# Reading a Two-Helix Binder Against an Archaeal DUF1059 Domain

## The target and its site

Our target is a DUF1059 domain-containing protein from Archaea, and the sequence shown may be only one domain of it. Everything here, structures and outcomes alike, comes from a model's predictions; nothing has been measured in a laboratory.

Target sequence: MAYKFSCRDTGLDCDFKAEAETMDELMPKIAEHGKQAHDMAEISDETMQKVKAAITEEPKNESESDKKE

What does the site offer a binder? Mostly helix surface. M23, M27, P28, I30, A31, M40, A41, M48 and V51 supply greasy area, and charged residues lie among them: acidic D24, E25, E32 and D45, basic K35 and K52. Strand residues Y3, I55 and E57 and the loop residue M1 complete it.

The binder is a minibinder of 89 residues. A loop carrying W11 leads into helix 1, and helix 2 follows.

Starting binder sequence: SNNPPSAADDWPLPTLRIGVMLSANLFRMAVREGPDSPEARRMMRGYRNFQRRNLAMAERAETDDLAEKAEIIRAARDLIARIEAVLNQ

Here is the predicted structure of the unmutated complex.
């Protein structure tokens, strides 16, 4: 699986993006960014819902890329 | 690796607290949206594994704020146990 996060998808004015092959590898990237850039310790339940919605899971072996063939 | 990461590479307590908070909120939402799906179970295993790493860092933390260290350890252990209980259903 490939896990992706885009901070812009949360509605914040931020172009941070992260990817990982496992969710437990993605989580620290999100937490560190949230602490440093957004003071995540004061994040509302509404914002947390947006964070979860901004995380996507994709099969790694899908070749339906919009690039090269 | 053979050795755990050094304490100099570990997260400070404020970042570890964010890790617990993030994992707890994402876990709660995964349960709400359907804890039985393969995707939800992969996500919850990820939150648990992340908290296991955070717990180890919290246990190694060199800090004079012993009360905060103890609270982070307690919260991480509690969350891991809650996630495991759901995964065993």

This is the first incumbent. Each round changes the incumbent of the moment, and a change is carried forward only if the predicted binding improves.

## The M48 surface and the E57 edge

Round 1. If M29→D were made on helix 1, would you call the result a stronger or weaker binder?

Result: much weaker, by prediction, so the incumbent stays. The binder's M29 rests against the target's M48 and Q49. With D29 the model finds no placement it trusts, so there are no new contacts to read. A likely reason is that a charged aspartate is a poor partner for the greasy side chain of M48.

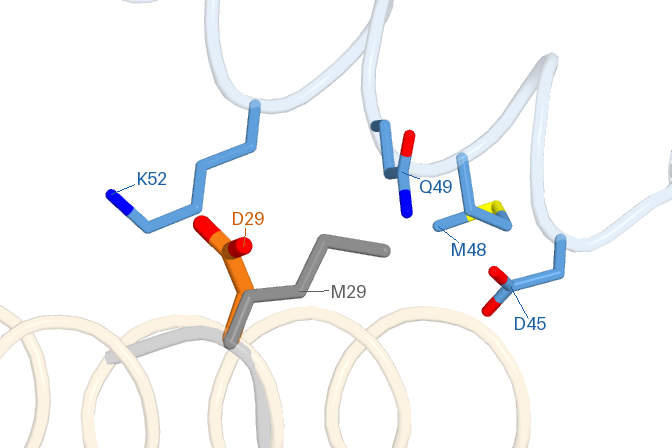
M29→D in close-up, laid onto the earlier design's pose: old side chain gray, new one orange, and target residues D45, M48, Q49 and K52 blue. Dashes in these pictures mark polar contacts in a single prediction; the discussion ignores those that don't recur across predictions.

Round 2. Is binding to the target preserved when helix 2 takes the change E39→T?

Result: preserved and improved, the model predicts, and T39 joins the incumbent. The binder's E39 sits close to the target's E57, negative beside negative. T39 instead hydrogen-bonds to E57 and lies against it. The gain plausibly comes from removing that repulsion and putting a small polar group in its place.

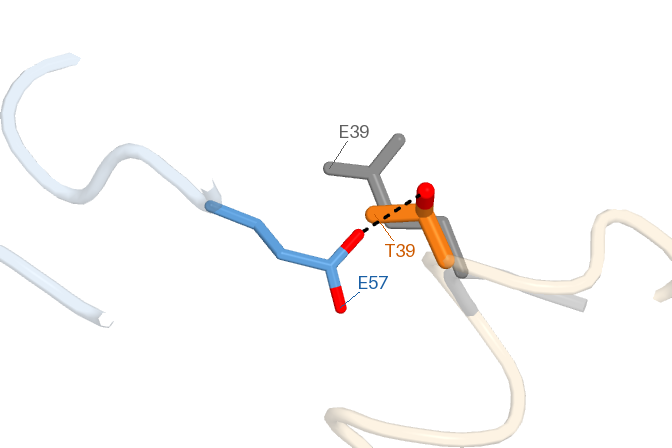
E39→T in close-up, with target residue E57.

## The central groove and the E57 corner

Round 3. Evaluate the effect of L22→V on helix 1, made together with G46→S on helix 2, on the binder's affinity for the target.

Result: predicted affinity falls sharply, and neither change is kept. L22 reaches the target's M27, I30, A31, M40 and M48, while G46 only grazes M23 and D24. The variant has no dependable pose, so its contacts cannot be compared. Valine is smaller than leucine and may fill this greasy area less well, but the two changes came together and the loss cannot be assigned to either.

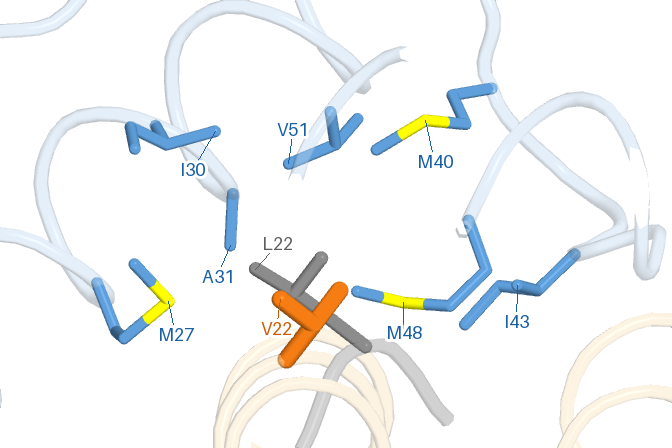
L22→V in close-up, with target residues M27, I30, A31, M40, I43, M48 and V51.

Round 4. Is this binder a worse binder after R42→K, on helix 2, than the incumbent is?

Result: yes, it is predicted to bind far worse, and R42 stays. R42 lies against the target's M1 and forms a salt bridge with E57. Lysine keeps the positive charge, yet the model cannot place the variant reliably. Charge alone therefore does not account for the result, and the contacts offer no further explanation.

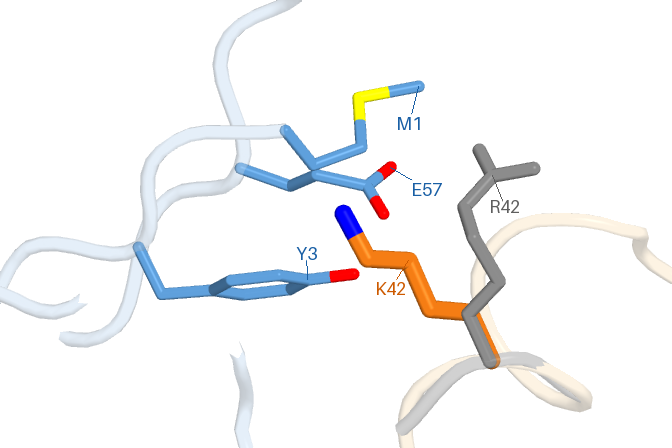
R42→K in close-up, laid onto the earlier design's pose, with target residues M1, Y3 and E57.

Round 5. Is R42→M harmful or helpful to the complex with the target?

Result: harmful, and by a large margin in the prediction; the incumbent is unchanged. The same contacts with M1 and E57 are at stake, and again no trustworthy pose emerges. Methionine is uncharged, so it cannot form a salt bridge with E57, which probably contributes to the loss.

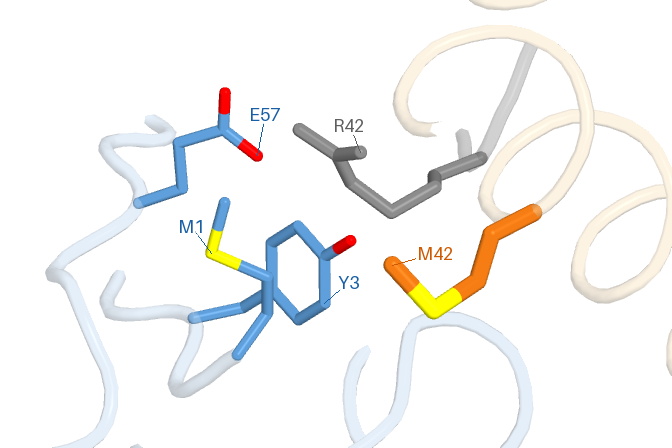
R42→M in close-up, with target residues M1, Y3 and E57.

## Along helix 1

Round 6. Describe how a variant with S23→D and M29→F, both on helix 1, binds the target compared with the incumbent.

Result: it is predicted to bind much more weakly, so both changes are dropped. S23 makes only slight contact with the target's M27, while M29 covers M48, Q49 and K52. The variant's pose is too uncertain to interpret. D23 would bring a negative charge near a greasy methionine, a possible cause, but this pair cannot tell us which change does the damage.

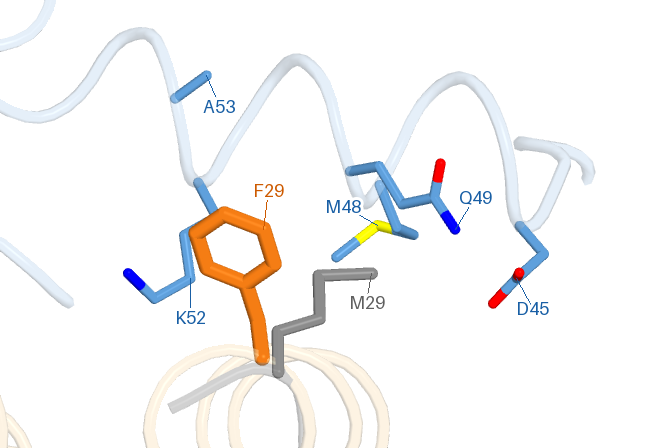
M29→F in close-up, laid onto the earlier design's pose, with target residues D45, M48, Q49, K52 and A53.

Round 7. If I18→S on helix 1 and R42→F on helix 2 were made together, would the result be a stronger or weaker binder?

Result: much weaker, as modelled, and the incumbent holds. I18 covers the target's A31, K35 and M40. S18 hydrogen-bonds through its side chain to the backbone of A31 and still touches A31 and K35, but loses M40. F42 meets Y3 and gives up both M1 and the salt bridge with E57. Elsewhere, P14 gains K35, T15 gains E32, and M29 trades K52 for D45; W11 loses A31, and T39 loses its hydrogen bond to E57. Less greasy cover and a missing charge pair fit the drop, though their shares are unknown.

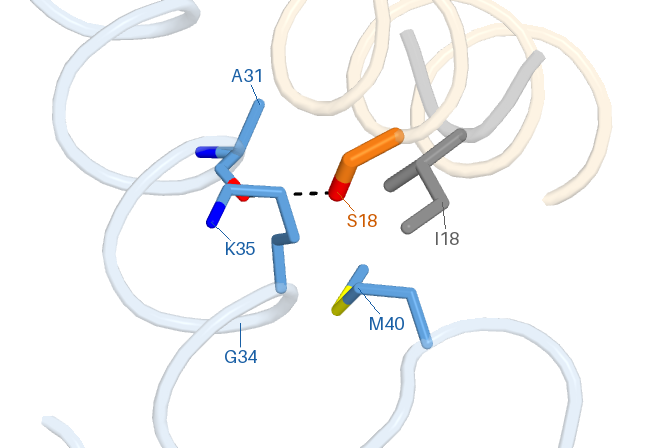
I18→S in close-up, with target residues A31, G34, K35 and M40.

Round 8. Is binding to the target preserved in the A30→D variant, changed on helix 1?

Result: preserved and improved, according to the prediction, and D30 is carried forward. A30 has only a slight contact with the target's K52. D30 forms a salt bridge with it, while the binder's E33 loses its own. An acid at position 30 suits the lysine's positive charge, but since one salt bridge replaces another, the contacts explain the gain only in part.

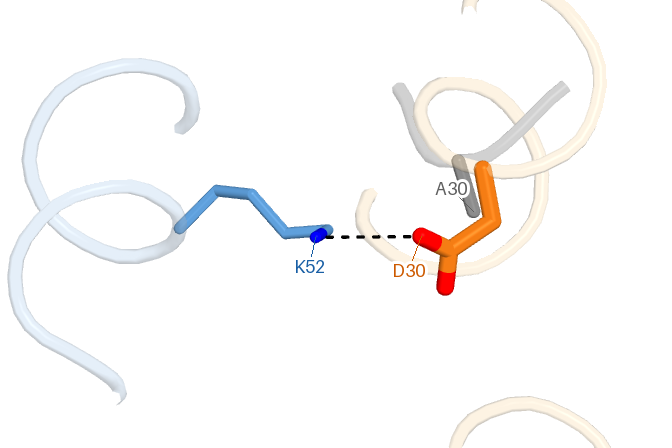
A30→D in close-up, with target residue K52.

Round 9. Evaluate the effect of R17→D and S23→G, both on helix 1, on the binder's affinity.

Result: a large predicted decrease, so neither is adopted. R17 lightly meets the target's A41, and S23 lightly meets M27. The variant yields no reliable pose. Such slight contacts do not explain so large a loss, and the pairing hides which change matters.

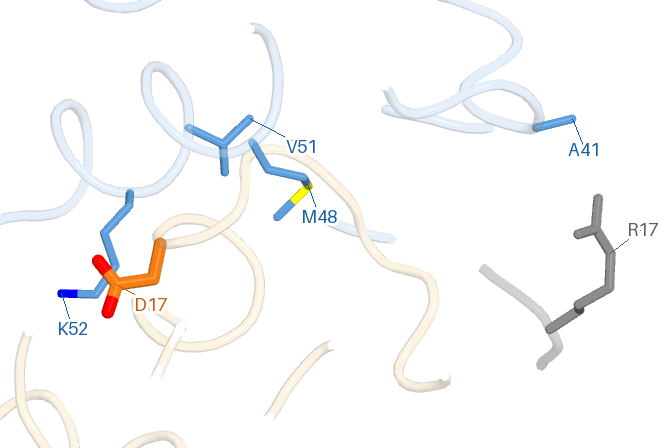
R17→D in close-up, laid onto the earlier design's pose, with target residues A41, M48, V51 and K52.

Round 10. Is this binder a worse binder after I18→V and M29→F, both on helix 1, than the incumbent is?

Result: no, it is predicted to bind better, and both changes enter the incumbent. V18 keeps the target's A31, K35 and M40 and adds A41. F29 keeps M48, Q49 and K52. Nearby, M21 gives up I43 but gains M40 and M48, R28 forms a salt bridge with D45, and L26 loses M48. Both new side chains remain greasy, which suits these surfaces, but the credit belongs to the pair.

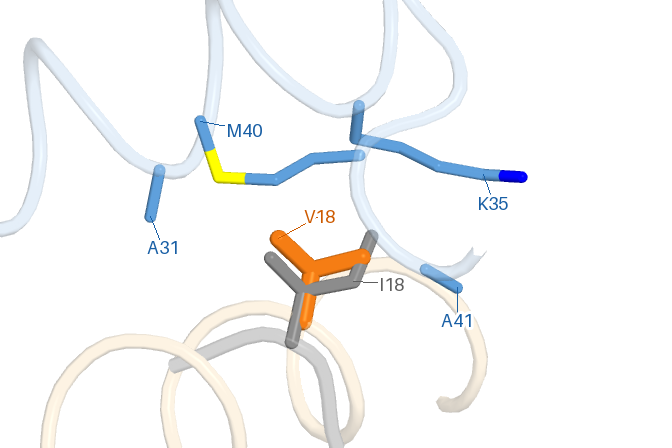
I18→V in close-up, with target residues A31, K35, M40 and A41.

## Groove, loop and aromatic contacts

Round 11. Are L22→A on helix 1 and R53→K on helix 2, taken together, harmful or helpful to the complex?

Result: harmful, in the model's estimate, and the incumbent stays. L22 spans the target's M27, I30, A31, M40 and M48; A22 retains only M48. R53 pairs with D24 by salt bridge and also hydrogen-bonds to its backbone, whereas K53 has no lasting contact. L26 gains M48, but M21 loses M40 and M48, and M43 loses I55. Alanine's small size probably leaves part of the groove uncovered, though this round does not separate the two changes.

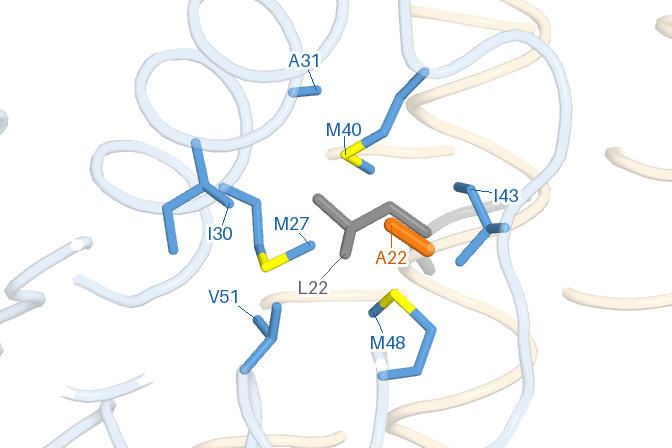
L22→A in close-up, with target residues M27, I30, A31, M40, I43, M48 and V51.

Round 12. Describe how the W11→Y variant, changed in the loop before helix 1, binds compared with the incumbent.

Result: more weakly, the model expects, so W11 remains. W11 covers the target's P28 and A31, while Y11 keeps only P28. P14 picks up K35 and T15 picks up E32, but L22 loses M40 and M43 loses I55. Tyrosine is aromatic too, but smaller, which may be why it covers less.

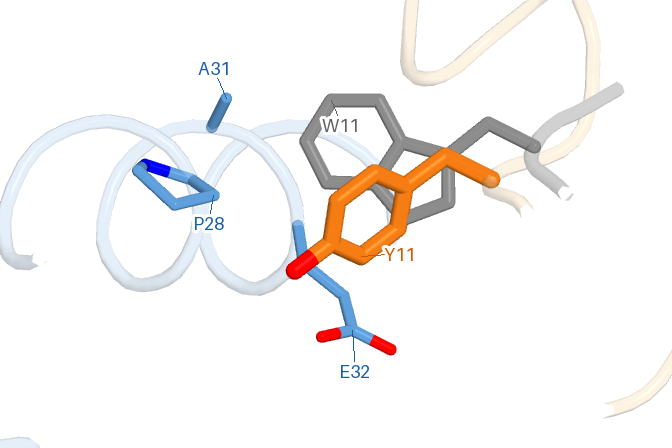
W11→Y in close-up, with target residues P28, A31 and E32.

Round 13. If F29→W on helix 1 and G46→R on helix 2 were made, would you call the result stronger or weaker?

Result: much weaker, by prediction, and both are set aside. F29 covers the target's M48, Q49 and K52, and G46 only brushes M23 and D24. The model has no settled pose to offer. Both changes add bulk, which the fit may not tolerate, but neither is tested alone.

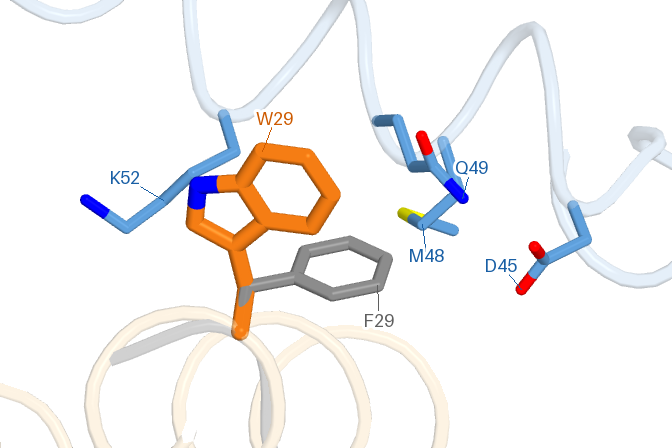
F29→W in close-up, laid onto the earlier design's pose, with target residues D45, M48, Q49 and K52.

Round 14. Is binding preserved when helix 2 takes both M43→R and F50→W?

Result: no, it is strongly reduced in the prediction, and the incumbent is kept. M43 sits against the target's Y3, M23 and I55. R43 loses that cover, hydrogen-bonds to the backbone of I55, and lies near K52, positive beside positive. W50 keeps F50's contacts with D24, M27 and P28 and adds A31. W11 gains E32 and E33 gains a salt bridge with K52, but T39 loses E57 and R42 loses M1. Charge in place of greasy cover at 43 is a plausible cause; F50→W is not isolated.

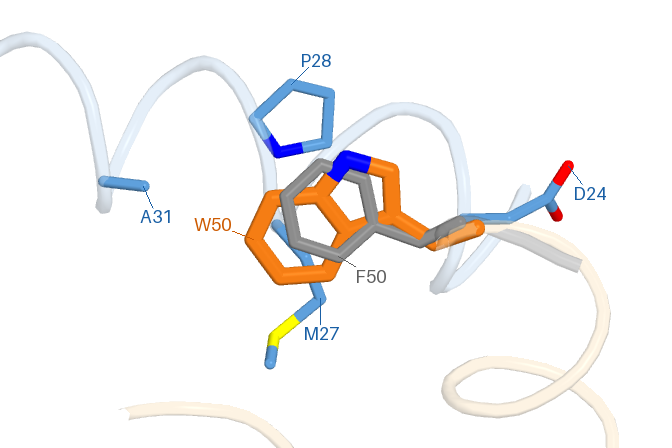
F50→W in close-up, with target residues D24, M27, P28 and A31.

## Helix 2 and its polar anchors

Round 15. Evaluate the effect of R42→P on the affinity of the binder for the target.

Result: predicted affinity decreases, so R42 stays. P42 only skims the target's Y3 and M23, and both M1 and the salt bridge with E57 are gone. T39 also loses its hydrogen bond to E57, L22 loses M40, and M43 loses I55. An uncharged proline cannot pair with E57, which probably accounts for part of the loss.

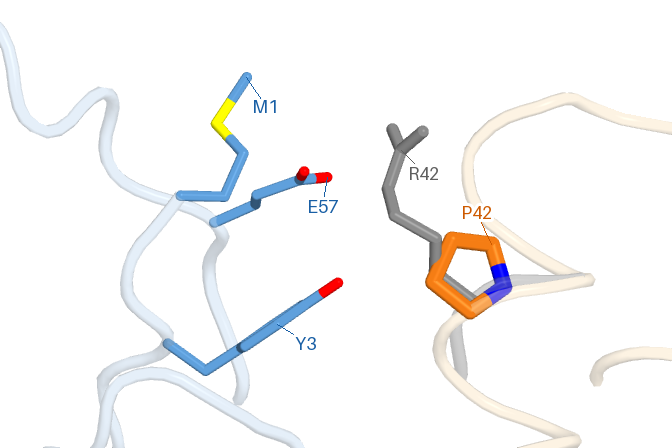
R42→P in close-up, with target residues M1, Y3 and E57.

Round 16. Is this binder a worse binder after R53→K, made alone on helix 2, than the incumbent is?

Result: no, it is predicted to bind about the same, and without a gain the incumbent keeps R53. K53 holds the salt bridge with the target's D24 but loses the hydrogen bond to its backbone. M43 loses I55 and Y47 loses M23. The retained positive charge probably matters most here. This also makes L22→A the likelier source of the loss when the two were combined.

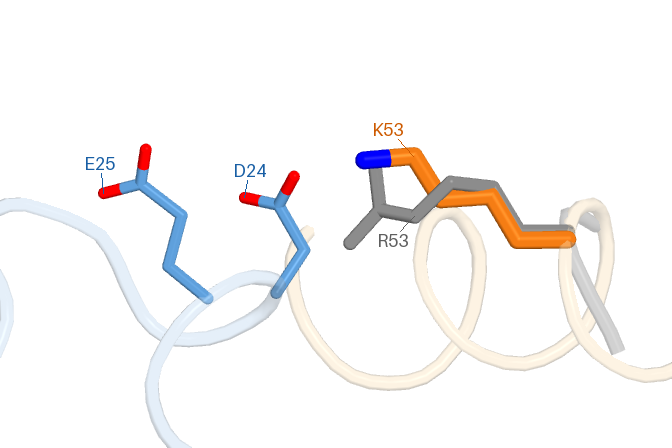
R53→K in close-up, with target residues D24 and E25.

Round 17. Is Y47→R, on helix 2, harmful or helpful to the complex?

Result: harmful, with a large predicted loss, and Y47 stays. Y47 lies against the target's M23 and M27. R47 turns to D24 instead, touching it and forming a salt bridge, and the whole pose shifts. S23 hydrogen-bonds to D24 and L26 gains M23 and D24, but W11 loses A31 and V18 loses K35 and M40. One new charge pair seems not to repay the lost aromatic and greasy contacts.

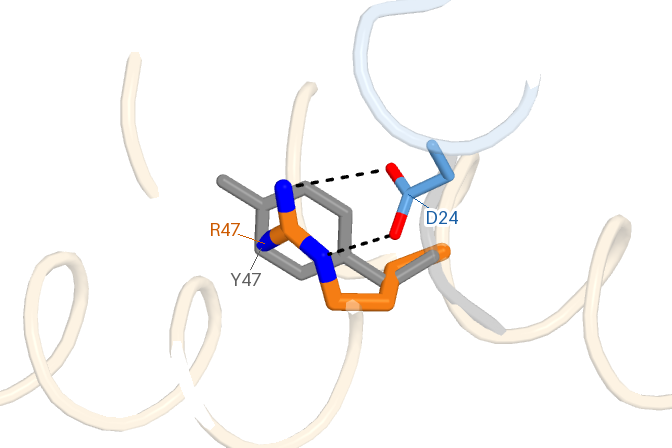
Y47→R in close-up, with the old binder laid onto the new pose and target residue D24.

## The whole interface

The last incumbent is the overall best. It differs from the start by I18→V, M29→F, A30→D and E39→T, and is predicted to bind far better than the starting design.

Final binder sequence: SNNPPSAADDWPLPTLRVGVMLSANLFRFDVREGPDSPTARRMMRGYRNFQRRNLAMAERAETDDLAEKAEIIRAARDLIARIEAVLNQ

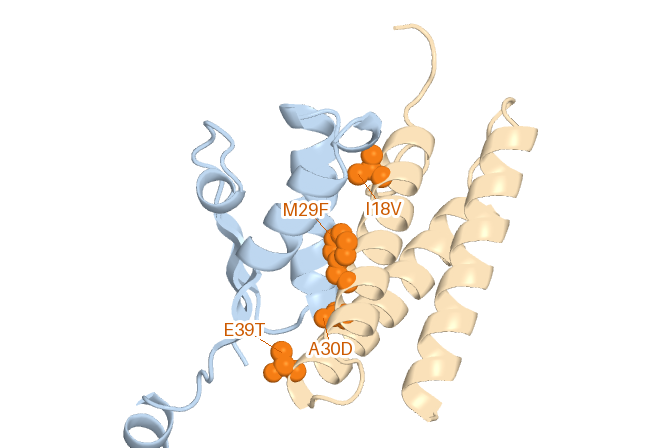
The whole final complex, target pale blue and binder pale orange, with the side chains that differ from the start shown as orange spheres.

What does this target want from a binder? The predictions favor a greasy helix 1. L22 is its center, reaching M27, I30, A31, M40 and M48, and both smaller replacements came with losses, though each had a companion change. Position 18 suits valine, against A31, K35, M40 and A41; serine there fared badly, but alongside R42→F. Position 29 wants a greasy side chain over M48 and Q49. Aspartate alone fails there, while phenylalanine appears in one losing pair and one winning pair, so its value may depend on its companions.

Around that core, the predictions favor matched charge and polarity: an acid at 30 for K52, a small polar threonine at 39 beside E57, and a positive charge at 53 for D24, where arginine and lysine do about equally well. Position 42 is stricter. Arginine is favored, and even lysine is predicted to lose heavily.

Aromatic cover matters too. W11 over P28 and A31 is favored over tyrosine, and Y47 over M23 and M27 is favored over arginine. M43 looks best left greasy against Y3, M23 and I55, though its only test was a paired one.

What should be avoided? Negative charge beside E57, aspartate against M48, and trading greasy cover for a lone charge pair. Changes at R17, S23 and G46 also deserve caution: every combination containing one was predicted to do much worse, but none was tested alone.